# Reshaping an antibody Fv against a fatty acid kinase subunit A-like domain

The target is a fatty acid kinase subunit A-like C-terminal domain-containing protein from a marine sediment metagenome; the sequence used may represent just one domain of it. The binding site spans several strands and neighboring loops, mixing hydrophobic patches with polar and charged side chains.

Target sequence: MTRAKSAVKSIEITRAVRSTQIKGLKIKKKQAIGLLDGDLVTAGDKTTDVLNQVLAKLNLDEAEVITIYQGADTKPAEAEKVSSTIREQHPQLQVEVVNGGQPHYHYIVSVE

Starting Fv: VH: DVQLQESGPSLVKPSQTLSLTCSVTGDSINLGFLSWIRKFPGNRLEYMGYVLGSGFPSYNPSLKSRISITRDTSKNQYYLDLNSVTTEDTATYYCANALTGYWGQGTLVTVSA VL: DIVLTQSPATLSVTPGNSVSLSCRASQSTFIFNHWYQQKSHESPRLLIKADDERNSGIPSRFSGSGSGTDFTLSINSVETEDFGMYFCQQEYFMRTTFGGGTKLEIK

Co-folded model of the target and the binder:
């Protein structure tokens, strides 16, 4: 019997492949951008800072599992630092890191 | 490199459930993302949905009432179930990681009485 | 949702000539456009990823360009092996869609 749960959230962290403007946010080519459930929500210089900004829009204390799919262009040490920070800040959260190997997306993240 | 292979019945009767399996093999088999895509006889491609390795699925809204995409990580397999099929569901079905460009060979499924 | 309109639906060309295939999105996109080739009895083959990057092993006669809503696949000096279907795909993680395709055929 499945009881009602919070919807699973999807996060994608990548770099823009073209300059554009969406919802008043100017995006430059190669700028890091963050998506939440398919919507562009933030941009910045570093992929890790953008990931943290997207995560800050969620209530991770109500989450049970976060799965981080590391992209082909992401260094393992960077991904480990990201996961360690999340574990420190949310000790109740199960944090899984997977070598996803995906191109262009530095991180794909699911929050359940 | 990763190899994808679809398997399942080639003929399904109307109103039944079409069930397909995608088997993943290769040097790196930890896919972060697996999609199902179909090609209709007129060469139109339709994205059906995906599942993450975590089990989170997302579906094309046009199929949401009939589709289920799941996985079994212990077997490195992903599954497509499409309920209540009609002759309009006749297509070649592919599993793919559209982000990496790896596609299976495809399997033709004919829906016919 | 995003609608991708490819034109022309069929393009007849004599080998040696150059062609351009169009993909127009119904609204601006901000992450990725991809191009696939599919020959008869084969799986789709990724040609151009991330708007303008040739995939590994793709000949230099193929190139991608465009931005916003308008994207183009160019094939300089078409070869006989190039005939087949060409599809664009807009790459939103949660909103993946394909264009209707352009059939490239011998004139």
């Amino acid at each position: 019997m499945t009881r009602a749960k919070s919807a699973v959230k999807s996060i994608e962290i990548t770099r823009a492949v073209r300059s554009t403007q969406i919802k008043g946010l100017k995006i430059k080519k190669k700028q890091a951008i963050g998506l939440l459930d398919g919507d562009l929500v933030t941009a910045g210089d570093k992929t890790t800072d953008v990931l943290n900004q997207v995560l800050a829009k969620l209530n991770l204390d109500e989450a049970e599992v976060i799965t981080i799919y590391q992209g082909a262009d992401t260094k393992p040490a960077e991904a480990e630092k990201v996961s360690s920070t999340i574990r420190e800040q949310h000790p109740q959260l199960q944090v899984e890191v997977v070598n996803g190997g995906q191109p262009h997306y530095h991180y794909i993240v699911s929050v359940e | 490199d990763v190899q994808l292979q679809e398997s399942g019945p080639s003929l399904v009767k109307p109103s039944q459930t079409l069930s397909l399996t995608c088997s993943v093999t290769g040097d790196s088999i930890n896919l972060g993302f697996l999609s199902w895509i179909r090609k209709f006889p007129g060469n139109r491609l339709e994205y059906m949905g995906y599942v993450l390795g975590s089990g989170f699925p997302s579906y094309n809204p046009s199929l949401k009432s009939r589709i289920s995409i799941t996985r079994d990580t212990s077997k490195n397999q992903y599954y497509l179930d499409l309920n209540s099929v009609t002759t309009e569901d006749t297509a070649t079905y592919y599993c793919a990681n559209a982000l990496t460009g790896y596609w299976g060979q495809g399997t033709l499924v004919t829906v016919s009485a | 949702d995003i609608v991708l309109t490819q034109s022309p639906a069929t393009l007849s060309v004599t080998p040696g000539n150059s062609v351009s295939l169009s993909c127009r999105a119904s609204q601006s996109t901000f992450i990725f456009n991809h191009w696939y080739q599919q020959k008869s009895h084969e799986s789709p083959r990724l040609l151009i990823k991330a708007d303008d990057e040739r995939n590994s092993g793709i000949p230099s006669r193929f190139s991608g360009s465009g931005s916003g809503t308008d994207f183009t696949l160019s094939i300089n000096s078409v070869e006989t092996e190039d005939f087949g279907m060409y599809f664009c795909q807009q790459e939103y993680f949660m909103r993946t869609t394909f264009g209707g395709g352009t059939k490239l055929e011998i004139k």

All structures here are computed, as is every verdict on whether binding rises, falls or stays level; nothing is measured. Binder residues carry H: for the heavy chain or L: for the light chain, and target residues have no prefix. Numbering is sequential along each chain and follows no antibody scheme.

At the start, CDR-H2 lies against Val8, Tyr69, Ile108 and Ser110. CDR-L1 covers a hydrophobic patch around Ile33 and, with CDR-L2, holds Arg18, while CDR-H3 and CDR-L3 meet at Tyr105. Each round modifies the baseline, the best design so far.

## Round 1: L:Phe30Trp/L:Ile31Val/L:Glu91Leu

In CDR-L1, L:Phe30 packs against Ile22, Ile33, Leu35 and Leu40, while L:Ile31 only grazes the target. L:Glu91 in CDR-L3 rests on Tyr105 and hydrogen-bonds to it. Together, these changes are predicted to leave binding about as it is, so the baseline stays.

The tryptophan trades Leu40 for Thr14 and pairs its backbone with that of Val17. The valine and leucine use their backbones to bond to Arg18 and Tyr105, respectively. Gains and losses may simply cancel.

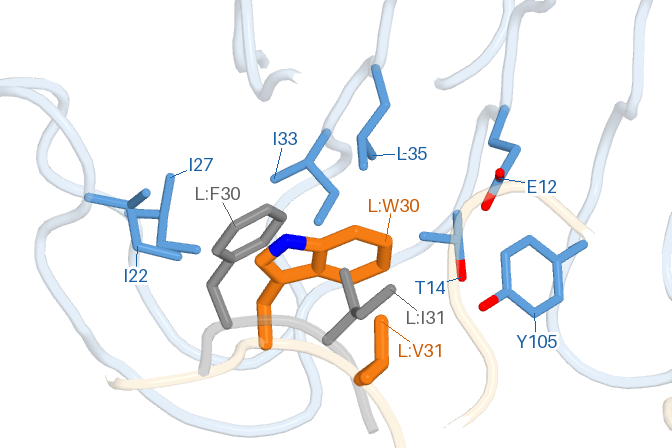
L:Phe30Trp/L:Ile31Val near Thr14, Ile22, Ile33, Leu35 and Tyr105, with old side chains in gray, new ones in orange and target residues in blue. Here and below, any dashes link polar atoms that lie close in one sampled model; the text follows the consensus of the predictions, so the two can differ.

## Round 2: H:Phe56Gly

H:Phe56 in CDR-H2 packs against Val8. With glycine in its place, predicted binding improves, and this design becomes the baseline.

The glycine hardly reaches Val8, but H:Phe33 now packs on Ile108. Removing the ring may give the loop room or flexibility worth more than the lost contact.

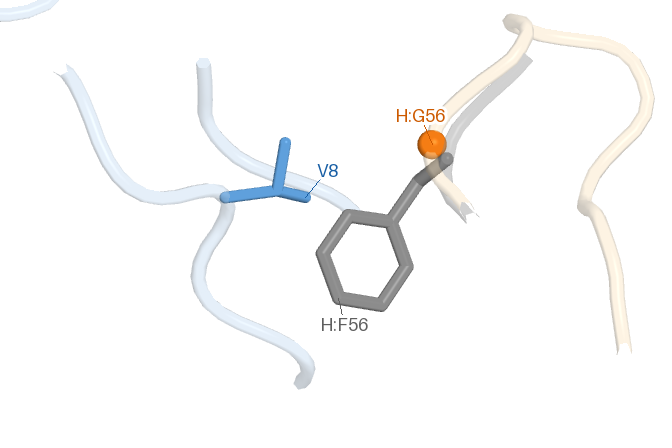
H:Phe56Gly beside Val8.

## Round 3: H:Leu52Val/H:Gly53Ser

In this baseline's CDR-H2, H:Leu52 brushes Tyr69 and Ser110, and the H:Gly53 backbone hydrogen-bonds to Tyr69. Given these changes, the model expects greatly diminished binding.

The serine bonds to and packs on Tyr69, while the valine merely skims Ser10. The contacts do not explain so large a drop, though either change could strain the loop.

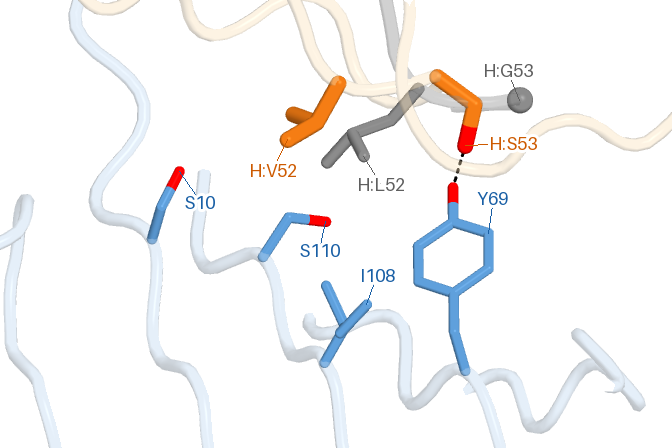
H:Leu52Val/H:Gly53Ser with Ser10, Tyr69, Ile108 and Ser110.

## Round 4: H:Leu31Phe

H:Leu31 in CDR-H1 makes only glancing contact with Gly100. Swapping in phenylalanine is expected to leave a weaker binder.

The ring finds no lasting partner. H:Ser54 gains a hydrogen bond to Tyr69, but L:Glu91 stops packing on Tyr105, suggesting that the extra bulk disturbs the fit elsewhere.

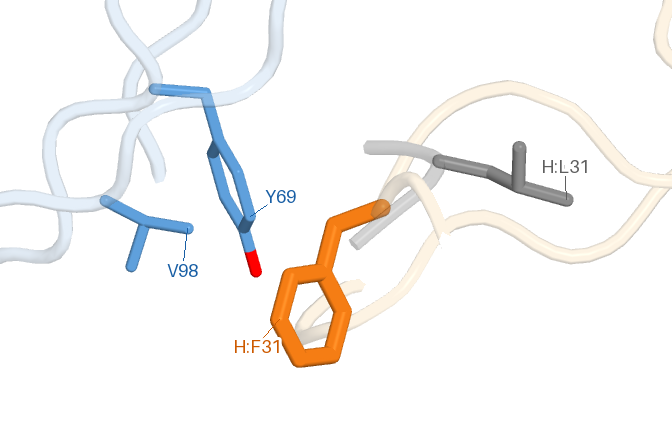
H:Leu31Phe near Tyr69 and Val98.

## Round 5: H:Gly56Phe/L:Phe32Met

H:Gly56, which scarcely meets Val8, reverts to phenylalanine. L:Phe32 in CDR-L1 lies against Thr14, Val17, His104 and Tyr105. As far as predicted binding goes, the pair is detrimental.

The restored ring packs on Val8, the methionine misses Thr14, and L:Thr29 loses a hydrogen bond to Arg18. Round 2 suggests that the reversion contributes, leaving the methionine's own effect uncertain.

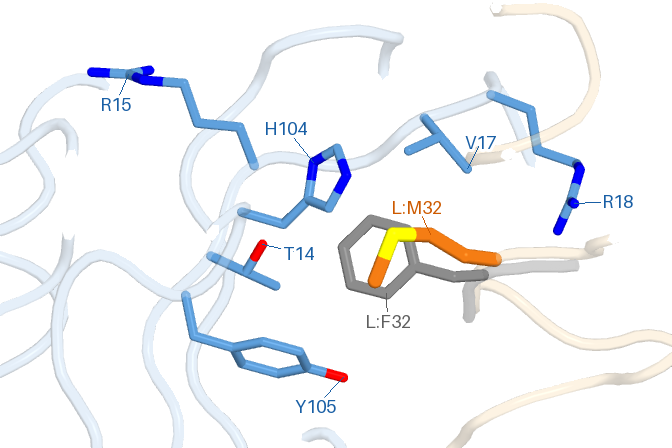
L:Phe32Met among Thr14, Val17, His104 and Tyr105.

## Round 6: H:Leu31Gln/H:Ser54Thr/H:Leu99Tyr

H:Leu31 grazes Gly100, H:Ser54 in CDR-H2 hydrogen-bonds to Tyr69 and Glu112, and H:Leu99 in CDR-H3 packs on Tyr105. The short version: likely worse binding.

The glutamine reaches Val98, the threonine bonds to Thr67 and Tyr69, and the tyrosine adds Ile108. However, the Glu112 bond and the packing of L:Glu91 on Tyr105 disappear. Those losses may outweigh the additions, though no single change can be blamed.

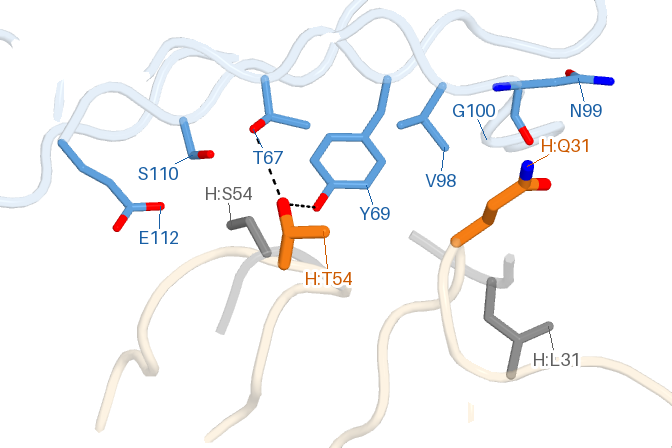
H:Leu31Gln/H:Ser54Thr with Thr67, Tyr69, Val98 and Glu112.

## Round 7: L:Ser28Leu/L:Phe32Tyr/L:Phe93Gln

L:Ser28 in CDR-L1 hydrogen-bonds to Thr20, L:Phe32 sits against Val17 and its neighbors, and L:Phe93 in CDR-L3 packs on Glu12 and Gly38. The combination is predicted to weaken binding sharply.

The leucine has no steady contact. The tyrosine bonds to Thr14 and the Arg15 backbone, and the glutamine bonds to the Asp37 backbone but leaves Glu12. Burying polar groups means shedding water, so the new bonds may not repay the lost Thr20 bond and aromatic packing.

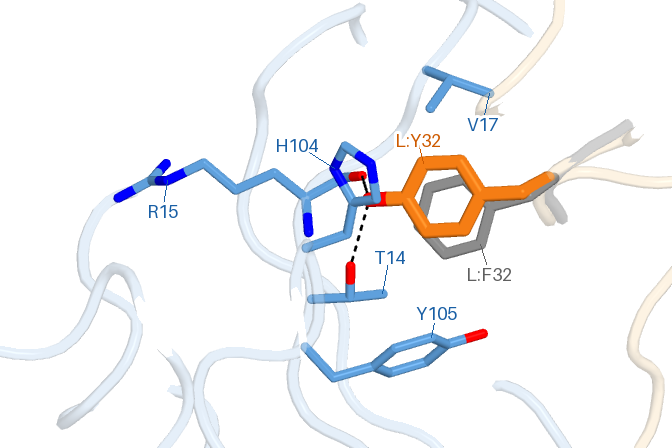
L:Phe32Tyr with Thr14, Arg15, Val17, His104 and Tyr105.

## Round 8: H:Leu99Ile/L:Phe32His

H:Leu99 and L:Phe32 both pack on Tyr105, the latter also on Thr14, Val17 and His104. When both are replaced, modelled binding worsens.

The isoleucine moves to Pro103, and the histidine keeps Val17 and His104, hydrogen-bonding to the latter. Neither packs on Tyr105, and L:Glu91 loses its bond to that residue. Loosening the hold on Tyr105 is a plausible cause.

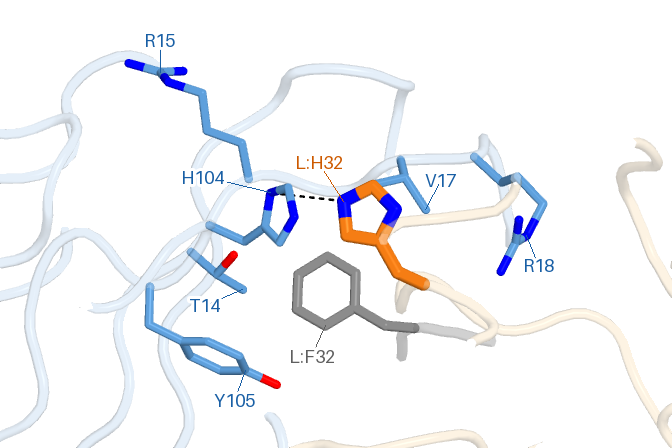
L:Phe32His near Val17, His104 and Tyr105.

## Round 9: H:Asn30Ile/H:Ser54Lys

H:Asn30 in CDR-H1 packs on Val98, while H:Ser54 bonds to Glu112 and, through its backbone, to Tyr69. Here the model expects greatly improved binding, and the pair enters the baseline.

The isoleucine has no steady contact. The lysine keeps the backbone bond, lies along Thr67, Tyr69, Glu96 and Val98, and forms a salt bridge with Glu96. New hydrogen bonds also link H:Tyr50 to Glu12, the H:Gly56 backbone to Ser110, and H:Ser58 to Ser10. A long aliphatic stem with a positive tip seems well suited to this surface, although the lysine's effect is not isolated.

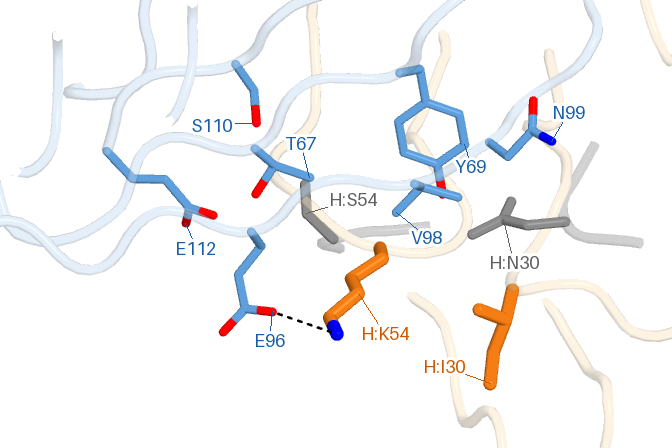
H:Asn30Ile/H:Ser54Lys with Thr67, Tyr69, Glu96 and Val98.

## Round 10: H:Ser58Lys

H:Ser58 in CDR-H2 hydrogen-bonds to Ser10. A lysine here is predicted to make the Fv a weaker binder.

It packs on Val8 and Ser10, bonds to the Val8 backbone and forms a salt bridge with Asp37. Meanwhile, H:Tyr50 loses Glu12, H:Lys54 loses Thr67, and L:Phe30 loses its backbone pairing with Val17. The new charge pair apparently cannot offset the disruption.

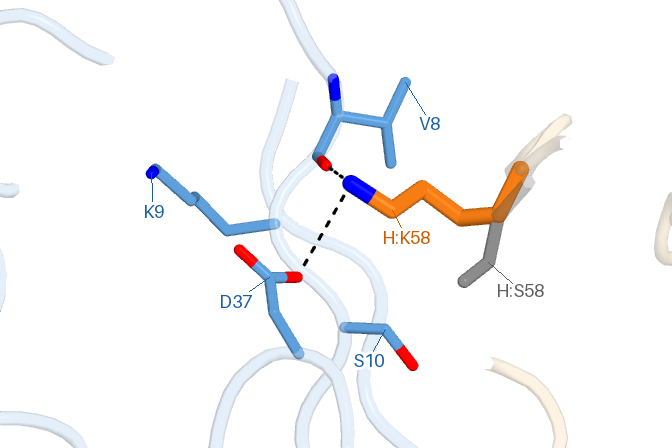
H:Ser58Lys with Val8, Ser10 and Asp37.

## Round 11: H:Gly56Gln

The H:Gly56 backbone now hydrogen-bonds to Ser110 and Glu112. For computed binding, glutamine is detrimental.

It bonds to the same partners and packs on Val8, yet the H:Tyr50 bond to Glu12, the H:Gly53 bond to Tyr69 and the H:Lys54 packing on Glu96 vanish. Like phenylalanine, glutamine may keep the loop from seating closely.

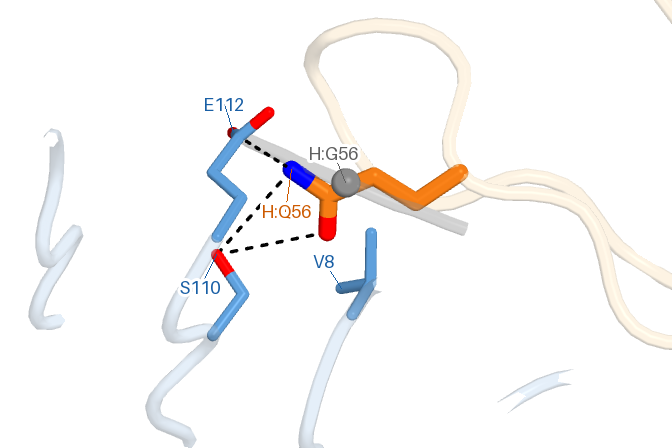
H:Gly56Gln with Val8, Ser110 and Glu112.

## Round 12: H:Gly56Gln/L:Ile31Val

The same replacement of H:Gly56, beside Ser110 and Glu112, is paired with one at L:Ile31, whose backbone bonds to Arg18. In short: likely worse binding.

The valine keeps that bond, the glutamine also reaches Thr67 and Tyr69, and the light chain gains contacts with Thr14, His104 and Tyr105. Still, the heavy-chain losses of round 11 recur, again pointing to the glutamine.

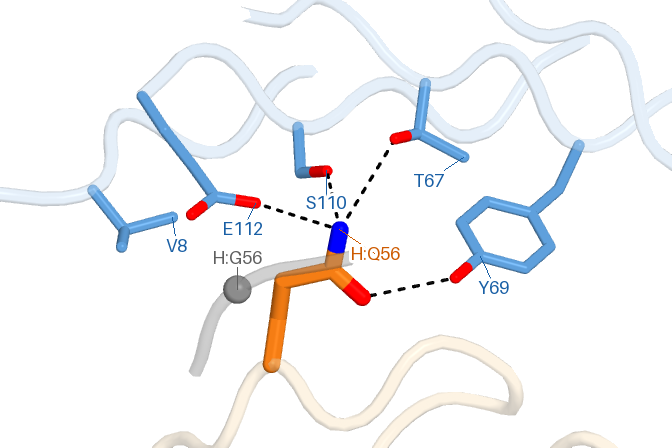
H:Gly56Gln with Thr67, Tyr69, Ser110 and Glu112.

## Round 13: H:Lys54Ser/H:Pro57Ala/L:Tyr92Val

H:Lys54 pairs with Glu96, and H:Pro57 in CDR-H2 skims Val8 and Ser10. L:Tyr92 in CDR-L3 packs on Leu35 and bonds to the Gly38 backbone. The set is predicted to weaken binding.

The serine holds Thr67 and Tyr69 without the salt bridge, the alanine barely meets the target, and the valine packs only on Gly38. The pose shifts, breaking the CDR-H2 bonds to Ser10, Glu12 and Ser110. Any of the changes could contribute.

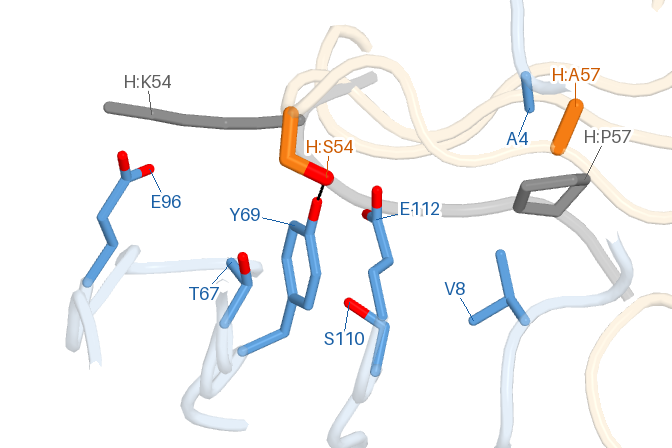
H:Lys54Ser/H:Pro57Ala near Val8, Thr67, Tyr69 and Glu96.

## Round 14: H:Tyr50Ala

H:Tyr50 in CDR-H2 hydrogen-bonds to Glu12. With alanine there, predicted binding worsens.

The alanine makes no lasting contact and the Fv shifts. Despite gains elsewhere, including a salt bridge from H:Lys54 to Glu112, H:Leu52, H:Gly53 and H:Lys54 lose contacts with Tyr69. The tyrosine probably helps position the whole loop.

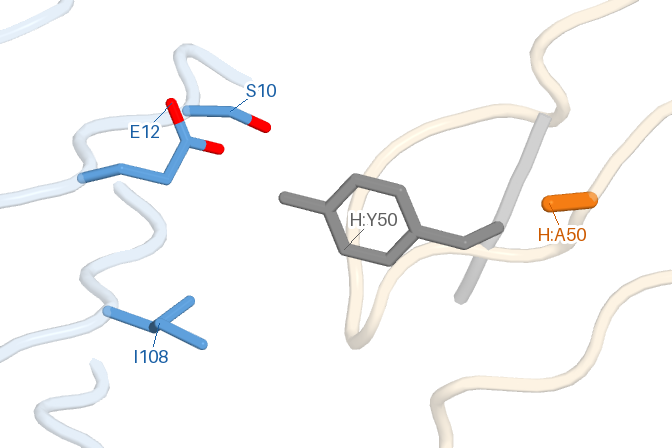
H:Tyr50Ala near Ser10, Glu12 and Ile108.

## Round 15: H:Ile30Thr/H:Lys54Gly

H:Ile30 has no steady partner, whereas H:Lys54 stretches across Thr67, Tyr69, Glu96 and Val98. Given these changes, the model expects much poorer binding.

The threonine is likewise unengaged, and the glycine retains only the backbone bond to Tyr69. The pose moves, and the bonds to Ser10, Glu12 and Ser110 break again. Losing the lysine is the likelier cause, although position 30 could act indirectly.

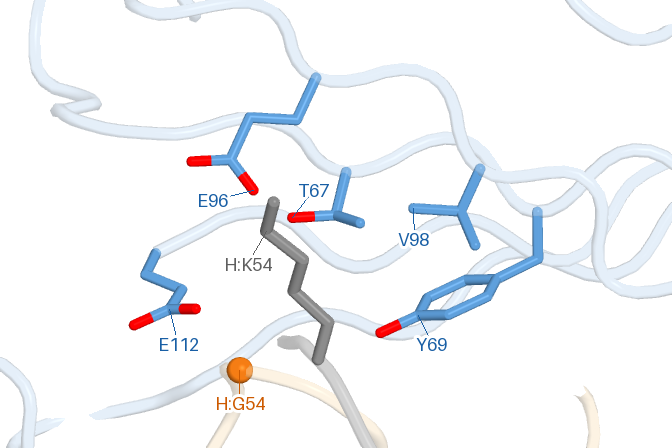
H:Lys54Gly with Thr67, Tyr69, Glu96 and Val98.

## Round 16: L:Gln27Leu/L:Tyr92Met

L:Gln27 in CDR-L1 brushes Ile22, and L:Tyr92 engages Leu35 and the Gly38 backbone. Swapping in leucine and methionine is expected to give a weaker binder.

The leucine holds no contact, and the methionine only grazes Gly38. Like valine in round 13, it misses Leu35 and the hydrogen bond, suggesting that tyrosine's ring and hydroxyl suit this spot.

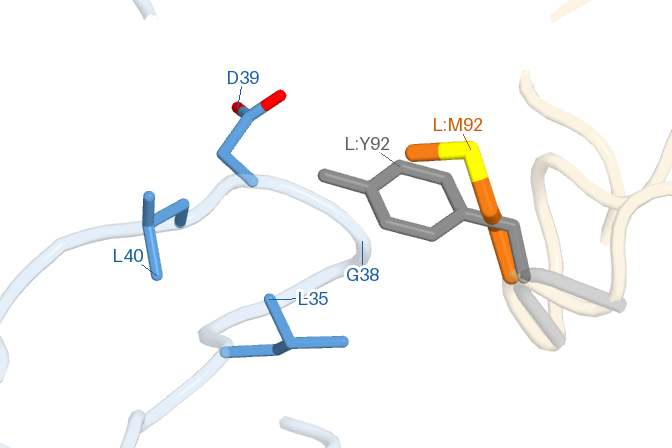
L:Tyr92Met near Leu35, Gly38, Asp39 and Leu40.

## Round 17: H:Gly55Arg

H:Gly55 in CDR-H2 lightly touches Thr67, Ser110 and Glu112. As far as modelled binding goes, arginine is detrimental.

It bonds to Ser10 and forms a salt bridge with Glu12, but the pose shifts. H:Tyr50 loses Glu12, and H:Leu52 and H:Gly53 let go of Tyr69. The large side chain seems to fit only by displacing the loop.

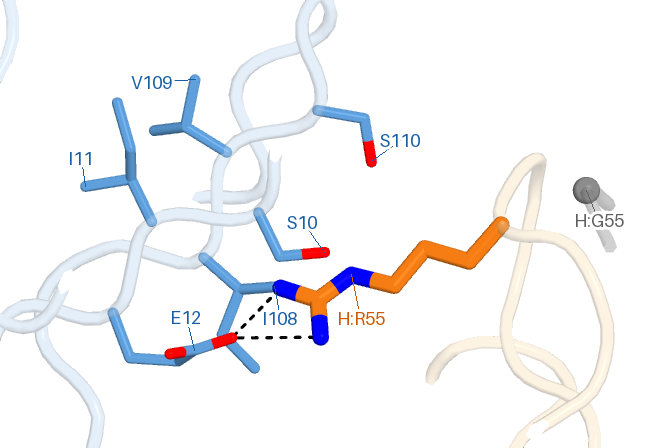
H:Gly55Arg with Ser10, Glu12, Ile108 and Ser110, the old binder laid onto the new pose.

## Round 18: H:Phe33Ile/H:Leu99Asp/L:Ile31Met

H:Phe33 in CDR-H1 now only grazes Ile108, H:Leu99 packs on Tyr105, and the L:Ile31 backbone bonds to Arg18. The short version: likely better binding, making this the new baseline.

The isoleucine and aspartate both pack on Gln102, while the methionine keeps the Arg18 bond and packs on Tyr105. H:Tyr50 gains Ile108 and H:Pro57 gains Val8, although H:Lys54 loses some packing. Reaching Gln102 while keeping Tyr105 covered may explain the gain, which belongs to the three changes jointly.

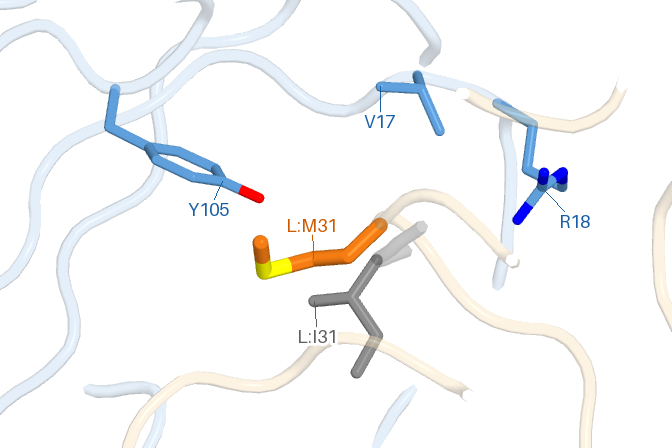
L:Ile31Met with Val17, Arg18 and Tyr105.

## The resulting design

The best design overall comes from round 18 and carries H:Asn30Ile/H:Phe33Ile/H:Ser54Lys/H:Phe56Gly/H:Leu99Asp/L:Ile31Met. It is predicted to bind far better than the starting Fv, and its interface is modelled with confidence.

Final Fv: VH: DVQLQESGPSLVKPSQTLSLTCSVTGDSIILGILSWIRKFPGNRLEYMGYVLGKGGPSYNPSLKSRISITRDTSKNQYYLDLNSVTTEDTATYYCANADTGYWGQGTLVTVSA VL: DIVLTQSPATLSVTPGNSVSLSCRASQSTFMFNHWYQQKSHESPRLLIKADDERNSGIPSRFSGSGSGTDFTLSINSVETEDFGMYFCQQEYFMRTTFGGGTKLEIK

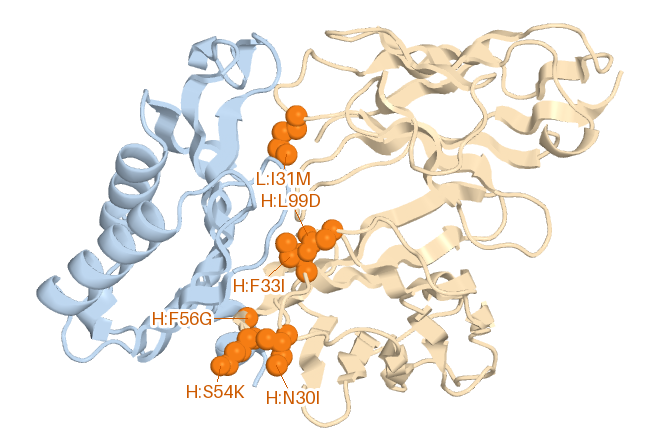
The whole final complex, with the target in pale blue, the binder in pale orange and side chains that differ from the start as orange spheres.

## What this target wants from a binder

The predictions favor a closely seated CDR-H2. H:Tyr50 supplies a hydroxyl for Glu12, H:Leu52 offers hydrophobic packing for Tyr69 and Ile108, and the long, positive H:Lys54 reaches Glu96. Glycines at H:53, H:55 and H:56 and a small polar H:Ser58 appear to let the loop approach the strands.

On the light chain, the favored design keeps L:Ser28 for Thr20, an aromatic ring at L:30 for the Ile22, Ile33 and Leu35 patch, and L:Phe32 for Val17 and His104. Acidic L:Asp51 pairs with Arg18, and the rings of L:Tyr92 and L:Phe93 cover Leu35 and the surface around Glu12. L:Met31 and L:Glu91 engage Tyr105, while H:Ile33 and H:Asp99 meet Gln102. Much of this rests on grouped changes or modelled contacts alone.

The predictions argue against added bulk at H:31, H:55, H:56 or H:58, against trimming H:Tyr50, and, less directly, against shortening H:Lys54 or replacing L:Phe32 or L:Tyr92. Above all, they disfavor a new hydrogen bond or salt bridge that comes at the cost of the contacts holding CDR-H2 on Glu12 and Tyr69.